# A nanobody against a Limnobacter M23 peptidase domain protein

The target was a peptidase M23 domain-containing protein from Limnobacter, possibly a single domain of it, and the binder was a nanobody.

Target sequence: MDFNIEANSHVYSPVFGKVVRIAAPYKSDDRFKGLVIEGLGRYEGYQIKLFYVDPHKEIVGRTVKQGETIGTAQDLTIKYPSITNHVHFEITLNGEQIDPSRFLQEEALCKN

Starting nanobody: QVQLVETGGGLVQAGGSLRLSCATSGFIFDFFAMGWYRQAPGKERELVASINADGDTDYADSVKGRFTISRDNAKNTISLEMNSLKPDDTAVYYCNIIPFIGNRPKNWGQGTQVTVSS

Co-folded model of the target and the binder:
């Protein structure tokens, strides 16, 4: 699911969790990054994947609170000049994909 | 689908108190950090208080020490206790999620008017 956002806007952790790795949305284009968070406590079993985010330095292995800043939105227009800028969001619970609209309000749904 | 219903506003003299309430439905409330926002005439909507799912709170400097946010996960509600009210607190108050992507929430209730007379 894609959420419209201006480049360089802050991105926050949706959960209390641990940042377990840097994500790579493209195999052959390393300008774009993201991160994977595994939920802790009440979020046990959740995994959050975000693409098109510049992560904070040395964030892998850190525990983050819900609402803690984890990075900034990247500028997709360097690859797709006419695109509406966005962050890509995926959520799983116990390995199963979940429809993000059940957890997020309509502004979180990207139609453009 | 998603509904946010704010109540508890009114007209109050400076130094007075109000308690706002927000009833929510149509989303998994326990997952989200929640907040109270306000919008004065001619101004942008601003976040004044937040509470995450674990109960950690944060406040704008202009209301710190005077306002208290709380949540009831069993009832899917949040509340805002407002004390020592000032004319500058006059606004329409709204509840919503705290977005994790930096976008403003799109799905707003009607809000509840708070008017503080001097």
């Amino acid at each position: 699911m894609d959420f419209n956002i201006e480049a360089n806007s802050h991105v926050y952790s949706p959960v209390f969790g641990k940042v377990v790795r840097i994500a790579a949305p493209y195999k052959s284009d390393d300008r774009f990054k993201g991160l994977v968070i595994e939920g802790l406590g009440r979020y046990e079993g959740y995994q959050i994947k975000l693409f098109y985010v510049d992560p904070h330095k040395e964030i892998v292995g850190r525990t983050v609170k819900q609402g803690e800043t984890i990075g900034t939105a990247q500028d997709l227009t360097i690859k797709y000049p006419s695109i509406t800028n966005h962050v890509h969001f995926e959520i799983t619970l116990n390995g199963e994909q979940i429809d993000p609209s059940r957890f997020l309000q309509e502004e979180a749904l990207c139609k453009n | 689908q998603v509904q946010l219903v704010e109540t508890g506003g009114g007209l109050v003299q400076a130094g007075g108190s109000l308690r706002l309430s927000c009833a929510t439905s149509g989303f998994i409330f326990d997952f989200f950090a929640m907040g109270w926002y306000r919008q004065a005439p001619g101004k942008e909507r601003e976040l004044v208080a937040s509470i995450n799912a674990d109960g950690d709170t944060d406040y704008a400097d202009s209301v710190k020490g005077r306002f208290t946010i709380s949540r009831d996960n069993a009832k899917n509600t949040i509340s805002l206790e407002m004390n020592s009210l000032k004319p500058d607190d006059t606004a329409v108050y709204y509840c919503n999620i705290i977005p994790f992507i930096g976008n403003r929430p799109k799905n707003w209730g009607q809000g509840t008017q708070v008017t503080v007379s001097s």

Residues are numbered sequentially along each chain, without an antibody numbering scheme. All structures and outcomes here were computed, and none was tested experimentally.

The starting design engaged the target through all three CDR loops. CDR1 lay against a largely nonpolar patch around the target's Y43, Y46 and F103, while CDR2 met the target's R42 and Q66. CDR3 reached the target's N-terminal residues and neighboring strands, and also touched its helix at L104, Q105 and E107. Each trial was made on, and compared with, the baseline, meaning the best design up to that point.

## Trial 1: F31V+N103S

In the binder's CDR1, F31 nestled among target V15, Y43, Y46, I91 and F103, its backbone hydrogen-bonded to Y43 and Q66. In CDR3, N103 touched target I5 and hydrogen-bonded to the backbone of N4. With both replaced, the modelled interface deteriorated sharply, and no reliable pose emerged. Valine probably left much of the ring's space empty, although the serine may have contributed.

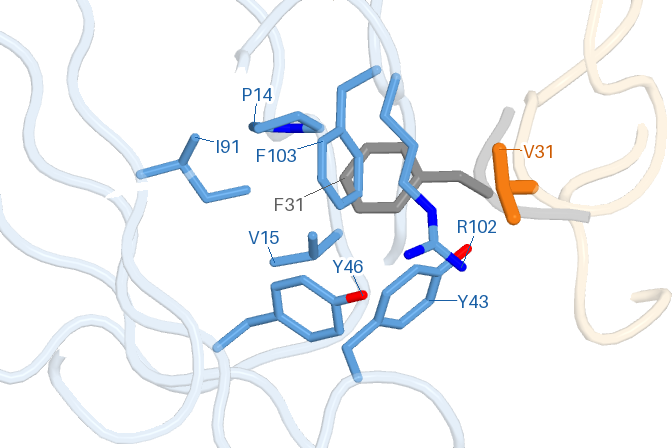
Binder F31V near target V15, Y43, Y46, I91 and F103, with the old side chain gray, the new one orange and target residues blue. These views use one predicted model apiece and draw its polar contacts as dashes; the description keeps to bonds found in a majority of the models.

## Trial 2: F27E+N52Y

Binder F27, in CDR1, had no consistent target partner, and N52, in CDR2, rested against target Q66. The pair caused a large deterioration, leaving the nanobody without a dependable placement. Tyrosine may have crowded Q66, or glutamate may have unsettled CDR1.

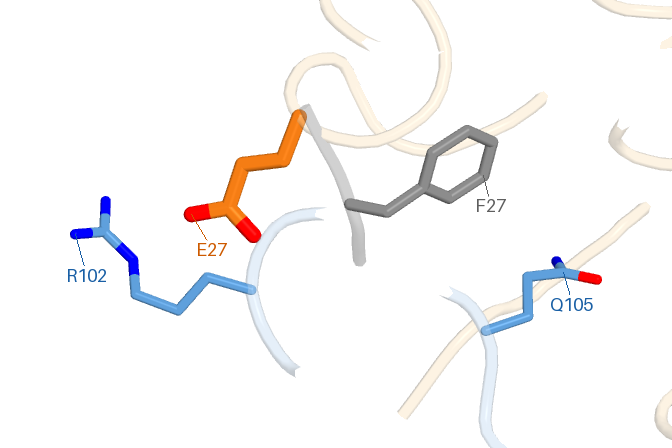
Binder F27E, with the variant laid onto the earlier design's pose, near target R102 and Q105.

## Trial 3: I28F

The binder's I28, in CDR1, leaned on target F103. With phenylalanine there, the modelled interface improved, and I28F entered the baseline. The ring kept that contact and also reached target R102, suggesting that a broad, flat side chain covered this surface better.

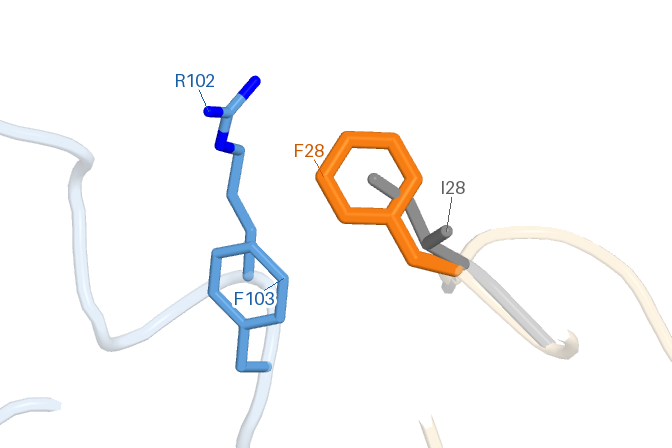
Binder I28F beside target R102 and F103.

## Trial 4: D54V

In CDR2, binder D54 formed a salt bridge with target R42. Exchanging it for valine made the modelled interface deteriorate severely, and the pose became uncertain. Losing the charge pair was one likely cost; a β-branched residue may also have suited the CDR2 turn poorly.

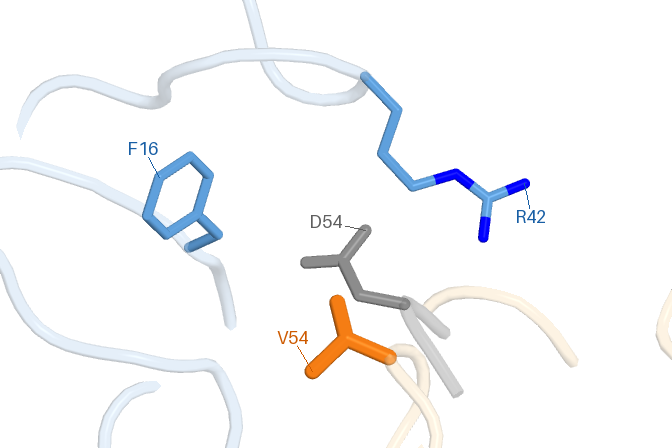
Binder D54V near target F16 and R42.

## Trial 5: F31L+D56W

Binder F31 occupied the patch lined by target Y43, Y46 and F103, while D56, in CDR2, only grazed target K65. A steep deterioration followed, with no credible pose. Leucine is hydrophobic but lacks a flat face to present to aromatic neighbors, which may have mattered, though the added tryptophan could also have been responsible.

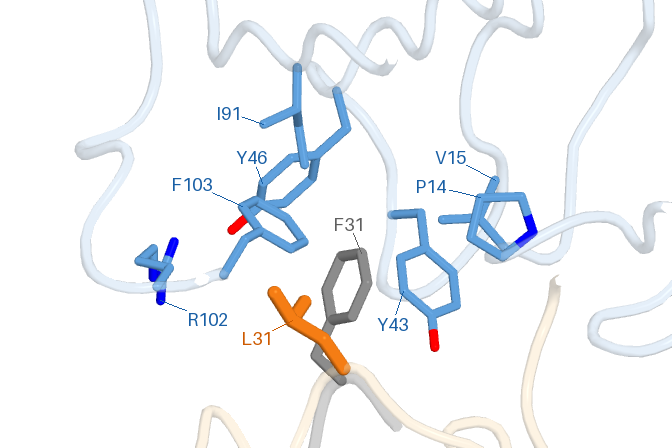
Binder F31L among target V15, Y43, Y46, I91 and F103.

## Trial 6: F28V

The baseline's F28 lay against target R102 and F103. The modelled interface deteriorated when it became valine. The new residue kept no lasting target contact, presumably because it was too short to span the gap.

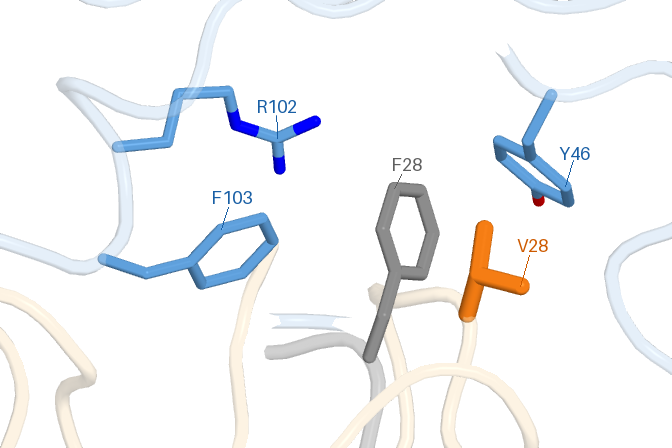
Binder F28V near target Y46, R102 and F103.

## Trial 7: F27W+F100V

Binder F27 brushed target R102. In CDR3, binder F100 sat against target Y12, P14 and F89, with a backbone-to-backbone hydrogen bond to Y12. Here the modelled interface deteriorated greatly, and the nanobody could not be placed with confidence. Shrinking the well-embedded ring at 100 seemed the likelier cause, but the two substitutions were not separated.

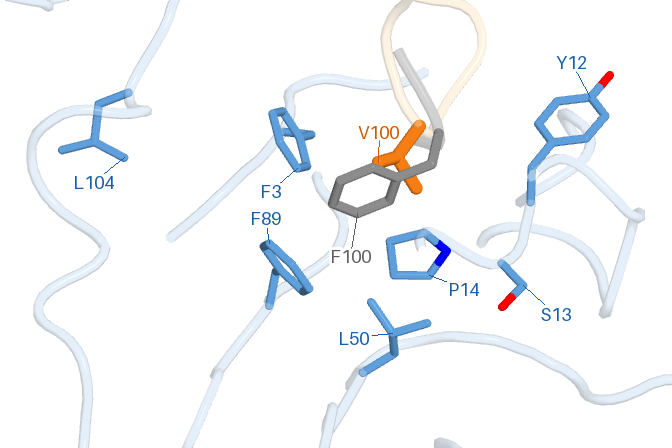
Binder F100V near target F3, Y12, P14, F89 and L104.

## Trial 8: I101A

The binder's I101, in CDR3, fitted against target F3, I5 and V87. Cutting it back to alanine brought a deterioration. The methyl group only skimmed target F3, I5 and H10, and the pose moved, bringing binder F100 against target L50. That contact evidently did not replace the hydrophobic filling supplied by isoleucine.

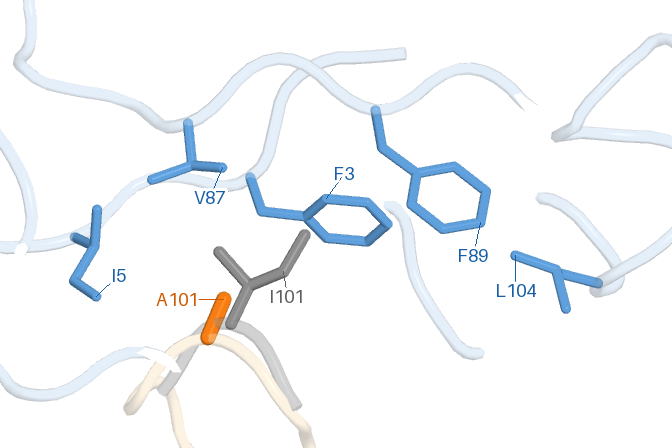
Binder I101A near target F3, I5, V87 and F89.

## Trial 9: F31N

This trial changed binder F31 alone, in its niche among target V15, Y43, Y46, I91 and F103. The modelled interface deteriorated drastically, and no trustworthy pose remained. A small polar amide was presumably a poor match for these surroundings. The result also made position 31 a plausible culprit in trials 1 and 5.

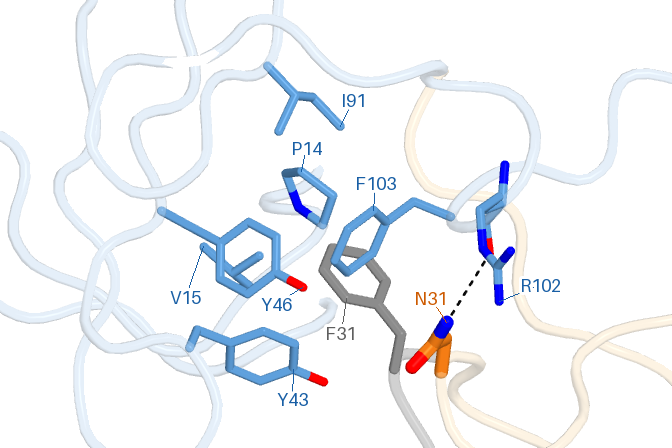
Binder F31N among target V15, Y43, Y46, I91 and F103.

## Trial 10: F32W+N52T

In CDR1, binder F32 contacted target F103, while binder N52 touched target Q66 and hydrogen-bonded to its backbone. The modelled interface was essentially unchanged, so neither substitution was kept. W32 contacted target F103 and L104 and hydrogen-bonded to the F103 backbone, and the binder's framework V2 met target Q105. T52, however, retained only a glancing contact with Q66. Gains and losses may have cancelled.

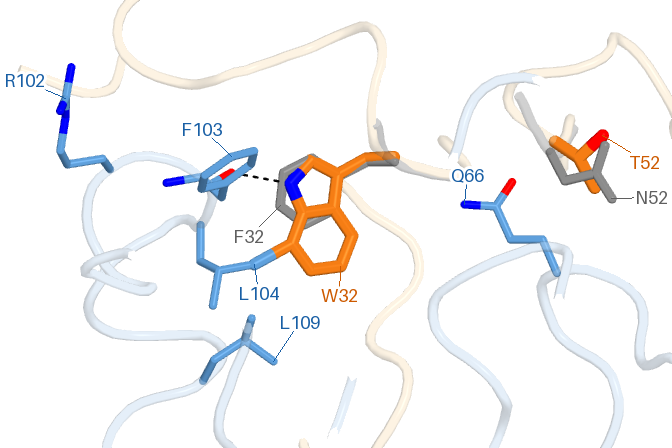
Binder F32W+N52T near target Q66, R102, F103 and L104.

## Trial 11: D54E+I101L

Binder D54 was paired with target R42, and I101 lay against target F3, I5 and V87. With these two conservative substitutions, the modelled interface deteriorated. E54 preserved the salt bridge and added target F16, whereas L101 kept F3 and V87 but lost I5. Leucine's different branching may have fitted less well, though the longer acid could not be ruled out.

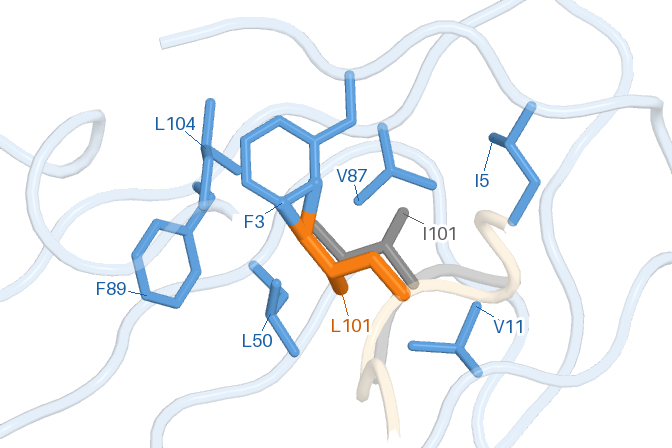
Binder I101L near target F3, I5, V11, L50 and V87.

## Trial 12: F27T+I97L

Binder F27 had a faint contact with target R102, and I97, in CDR3, rested on target Q105. The modelled interface held level, and the baseline stayed. T27 had no regular partner, while L97 still met Q105. In this pose, neither position appeared to need its exact original side chain.

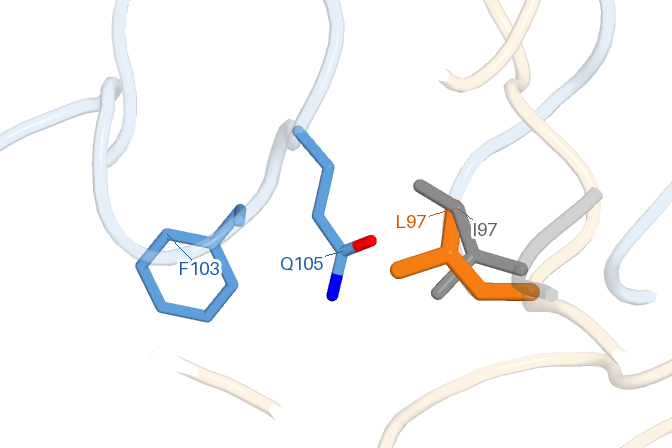
Binder I97L near target F103 and Q105.

## Trial 13: D30W+A53G

In CDR1, binder D30 lightly touched target R42 and Y43. In CDR2, A53 contacted target R42 and made backbone hydrogen bonds to R42 and Q66. The modelled interface improved greatly, and both substitutions joined the baseline.

W30 spread across target R42, Y43 and Y46, with a backbone hydrogen bond to R42, and G53 retained the backbone bonds of alanine. The indole probably supplied useful surface, and glycine may have made room, but neither was tried alone. Binder D54 lost its salt bridge, so that pairing was dispensable in this setting.

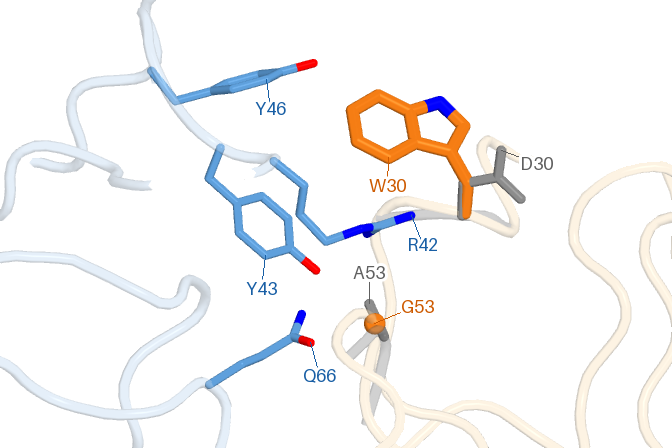
Binder D30W+A53G beside target R42, Y43, Y46 and Q66.

## Trial 14: F100T

Binder F100 still lay against target Y12, P14 and F89, backbone-bonded to Y12. Threonine produced a large deterioration, and of those partners it kept only P14. Binder I101 also lost target I5, and binder N103 lost its bond to the target N4 backbone. A large side chain at 100 apparently helped seat the rest of the loop.

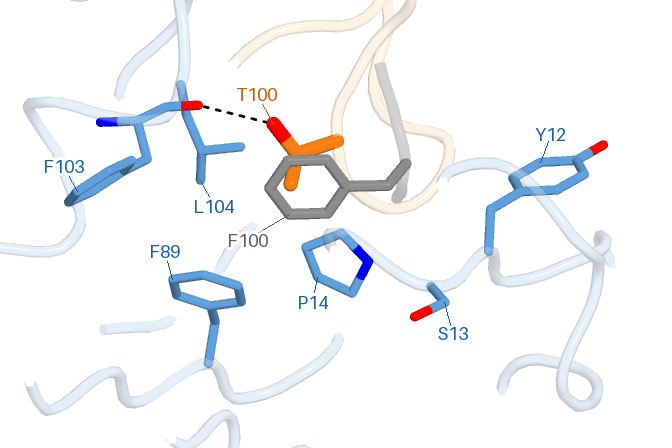
Binder F100T near target Y12, P14, F89 and F103.

## Trial 15: I101N+N107L

In this baseline, binder I101 contacted target F3, I5, V87 and F89, and N107, at the end of CDR3, touched target Q105. The modelled interface deteriorated. N101 hydrogen-bonded to the target N4 backbone but kept only F3 of its nonpolar partners, and L107 made no persistent contact. The new bond probably could not offset the lost packing, although either substitution may have carried the cost.

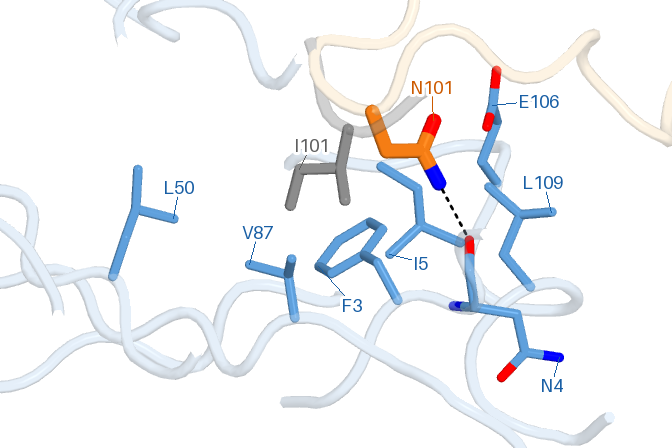
Binder I101N near target F3, N4, I5 and V87.

## Trial 16: P105Y

The binder's P105, in CDR3, made only marginal contact with target Q105. Tyrosine left the modelled interface about as it was and was not retained. It found no stable partner, while binder W30 lost target Y46 and binder F100 lost target Y12 and F89. The contacts did not explain why these losses cost so little.

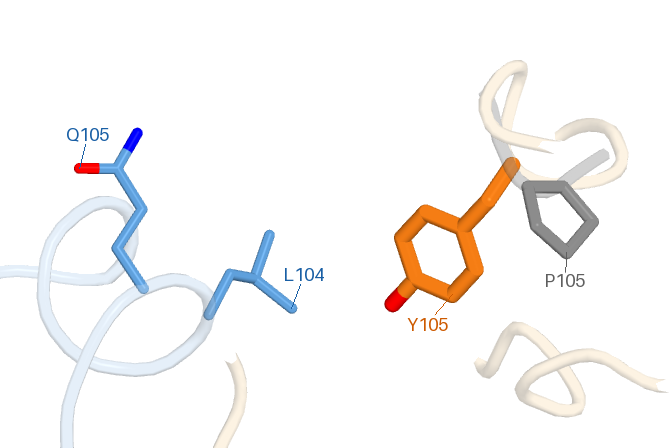
Binder P105Y near target L104 and Q105.

## Trial 17: G102S

In CDR3, binder G102 just reached target I5 and H10. Adding a serine side chain made the modelled interface deteriorate markedly. S102 pressed against I5 and the pose shifted. Binder A33, D54 and I101 gained contacts with target Q66, R42 and L50, respectively, but binder N52 lost its hydrogen bond to Q66, and N96 and I97 lost target Q105. Glycine may have been needed for its small size or backbone flexibility.

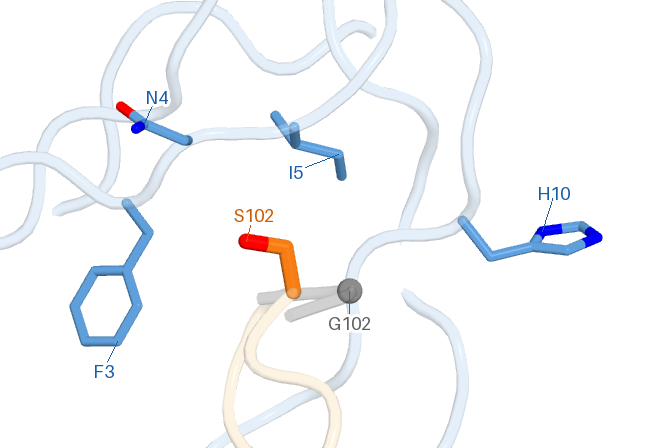
Binder G102S near target F3, N4, I5 and H10.

## Trial 18: F28H

Binder F28 now rested on target F103 alone. With histidine, the modelled interface neither improved nor deteriorated appreciably, and phenylalanine stayed. H28 kept the contact; elsewhere, binder K106 gained target E107, while binder N96 and I97 lost target Q105. Together with the isoleucine and valine results, this suggested that a flat ring mattered more than hydrophobicity here.

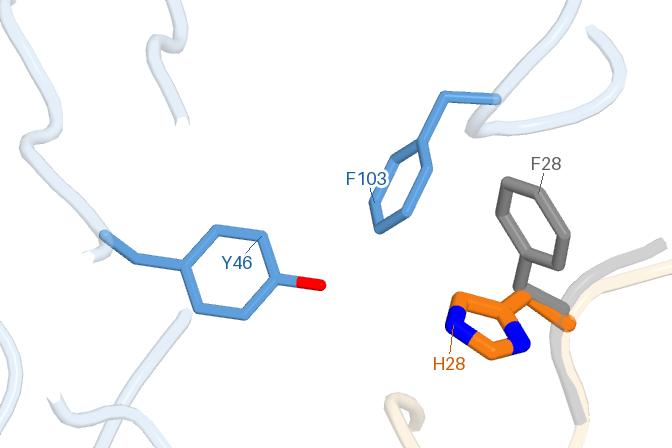
Binder F28H near target Y46 and F103.

## Trial 19: D58N+F100W

Binder D58, in CDR2, had no sustained target contact, while F100 lay against target Y12, P14 and F89 and was backbone-bonded to Y12. The modelled interface improved, and both substitutions were carried forward.

N58 remained without a partner. W100 kept target F89 but traded Y12 and P14 for I91, P100 and F103. As the pose shifted, binder V2 and F27 reached target L104, and the F28 backbone bonded to that of target F103. Binder W30 lost target Y43 and Y46, and N96 lost its bond to target Q105. The larger ring plausibly drove the gain by reaching a neighboring hydrophobic surface, though it was not tested without D58N.

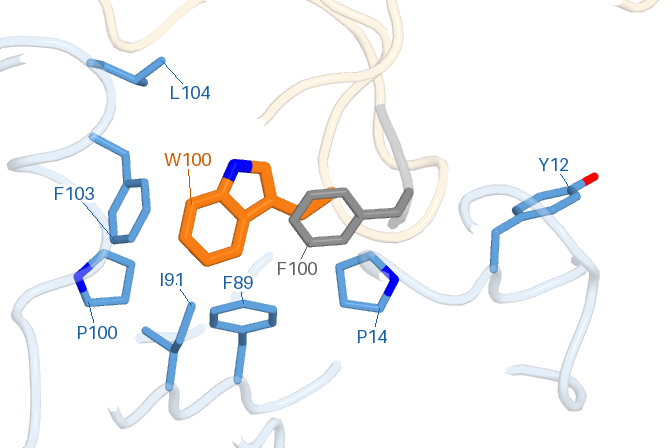
Binder F100W near target Y12, P14, F89, I91, P100 and F103.

## The resulting design

The best design overall carried I28F+D30W+A53G+D58N+F100W. Its modelled interface was confidently predicted and greatly improved over the start.

Final nanobody: QVQLVETGGGLVQAGGSLRLSCATSGFFFWFFAMGWYRQAPGKERELVASINGDGDTNYADSVKGRFTISRDNAKNTISLEMNSLKPDDTAVYYCNIIPWIGNRPKNWGQGTQVTVSS

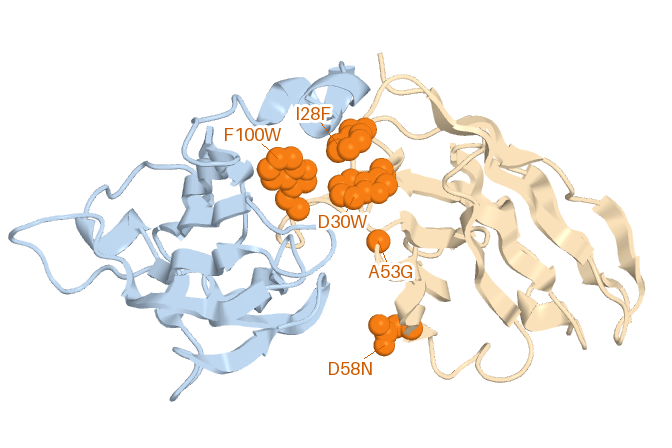
The whole final complex, with the target pale blue, the binder pale orange and side chains differing from the start as orange spheres.

## What this target wants from a binder

The predictions favored large nonpolar side chains at three binder positions. Phenylalanine at 31 filled the niche among target V15, Y43, Y46, I91 and F103. Position 100 favored a large aromatic against target F89, with tryptophan also reaching I91, P100 and F103. Isoleucine at 101 suited target F3, I5 and V87, and in the final pose it also met V11, L50 and F89 and made the backbone bond to Y12.

Around these anchors, the predictions favored rings at binder 28 and 32 against target F103, and tryptophan at 30 together with glycine at 53 beside target R42. Backbone hydrogen bonds from binder 31 and 53 to target R42, Y43 and Q66 were present in both the starting and final designs.

The predictions argued against smaller or polar residues at binder 31, 100 and 101, valine at 28 or 54, and even serine in place of G102. Binder 27, 97 and 105 tolerated some change without benefit. Overall, filling the target's hydrophobic surfaces with well-shaped side chains appeared to count for more than adding individual polar bonds.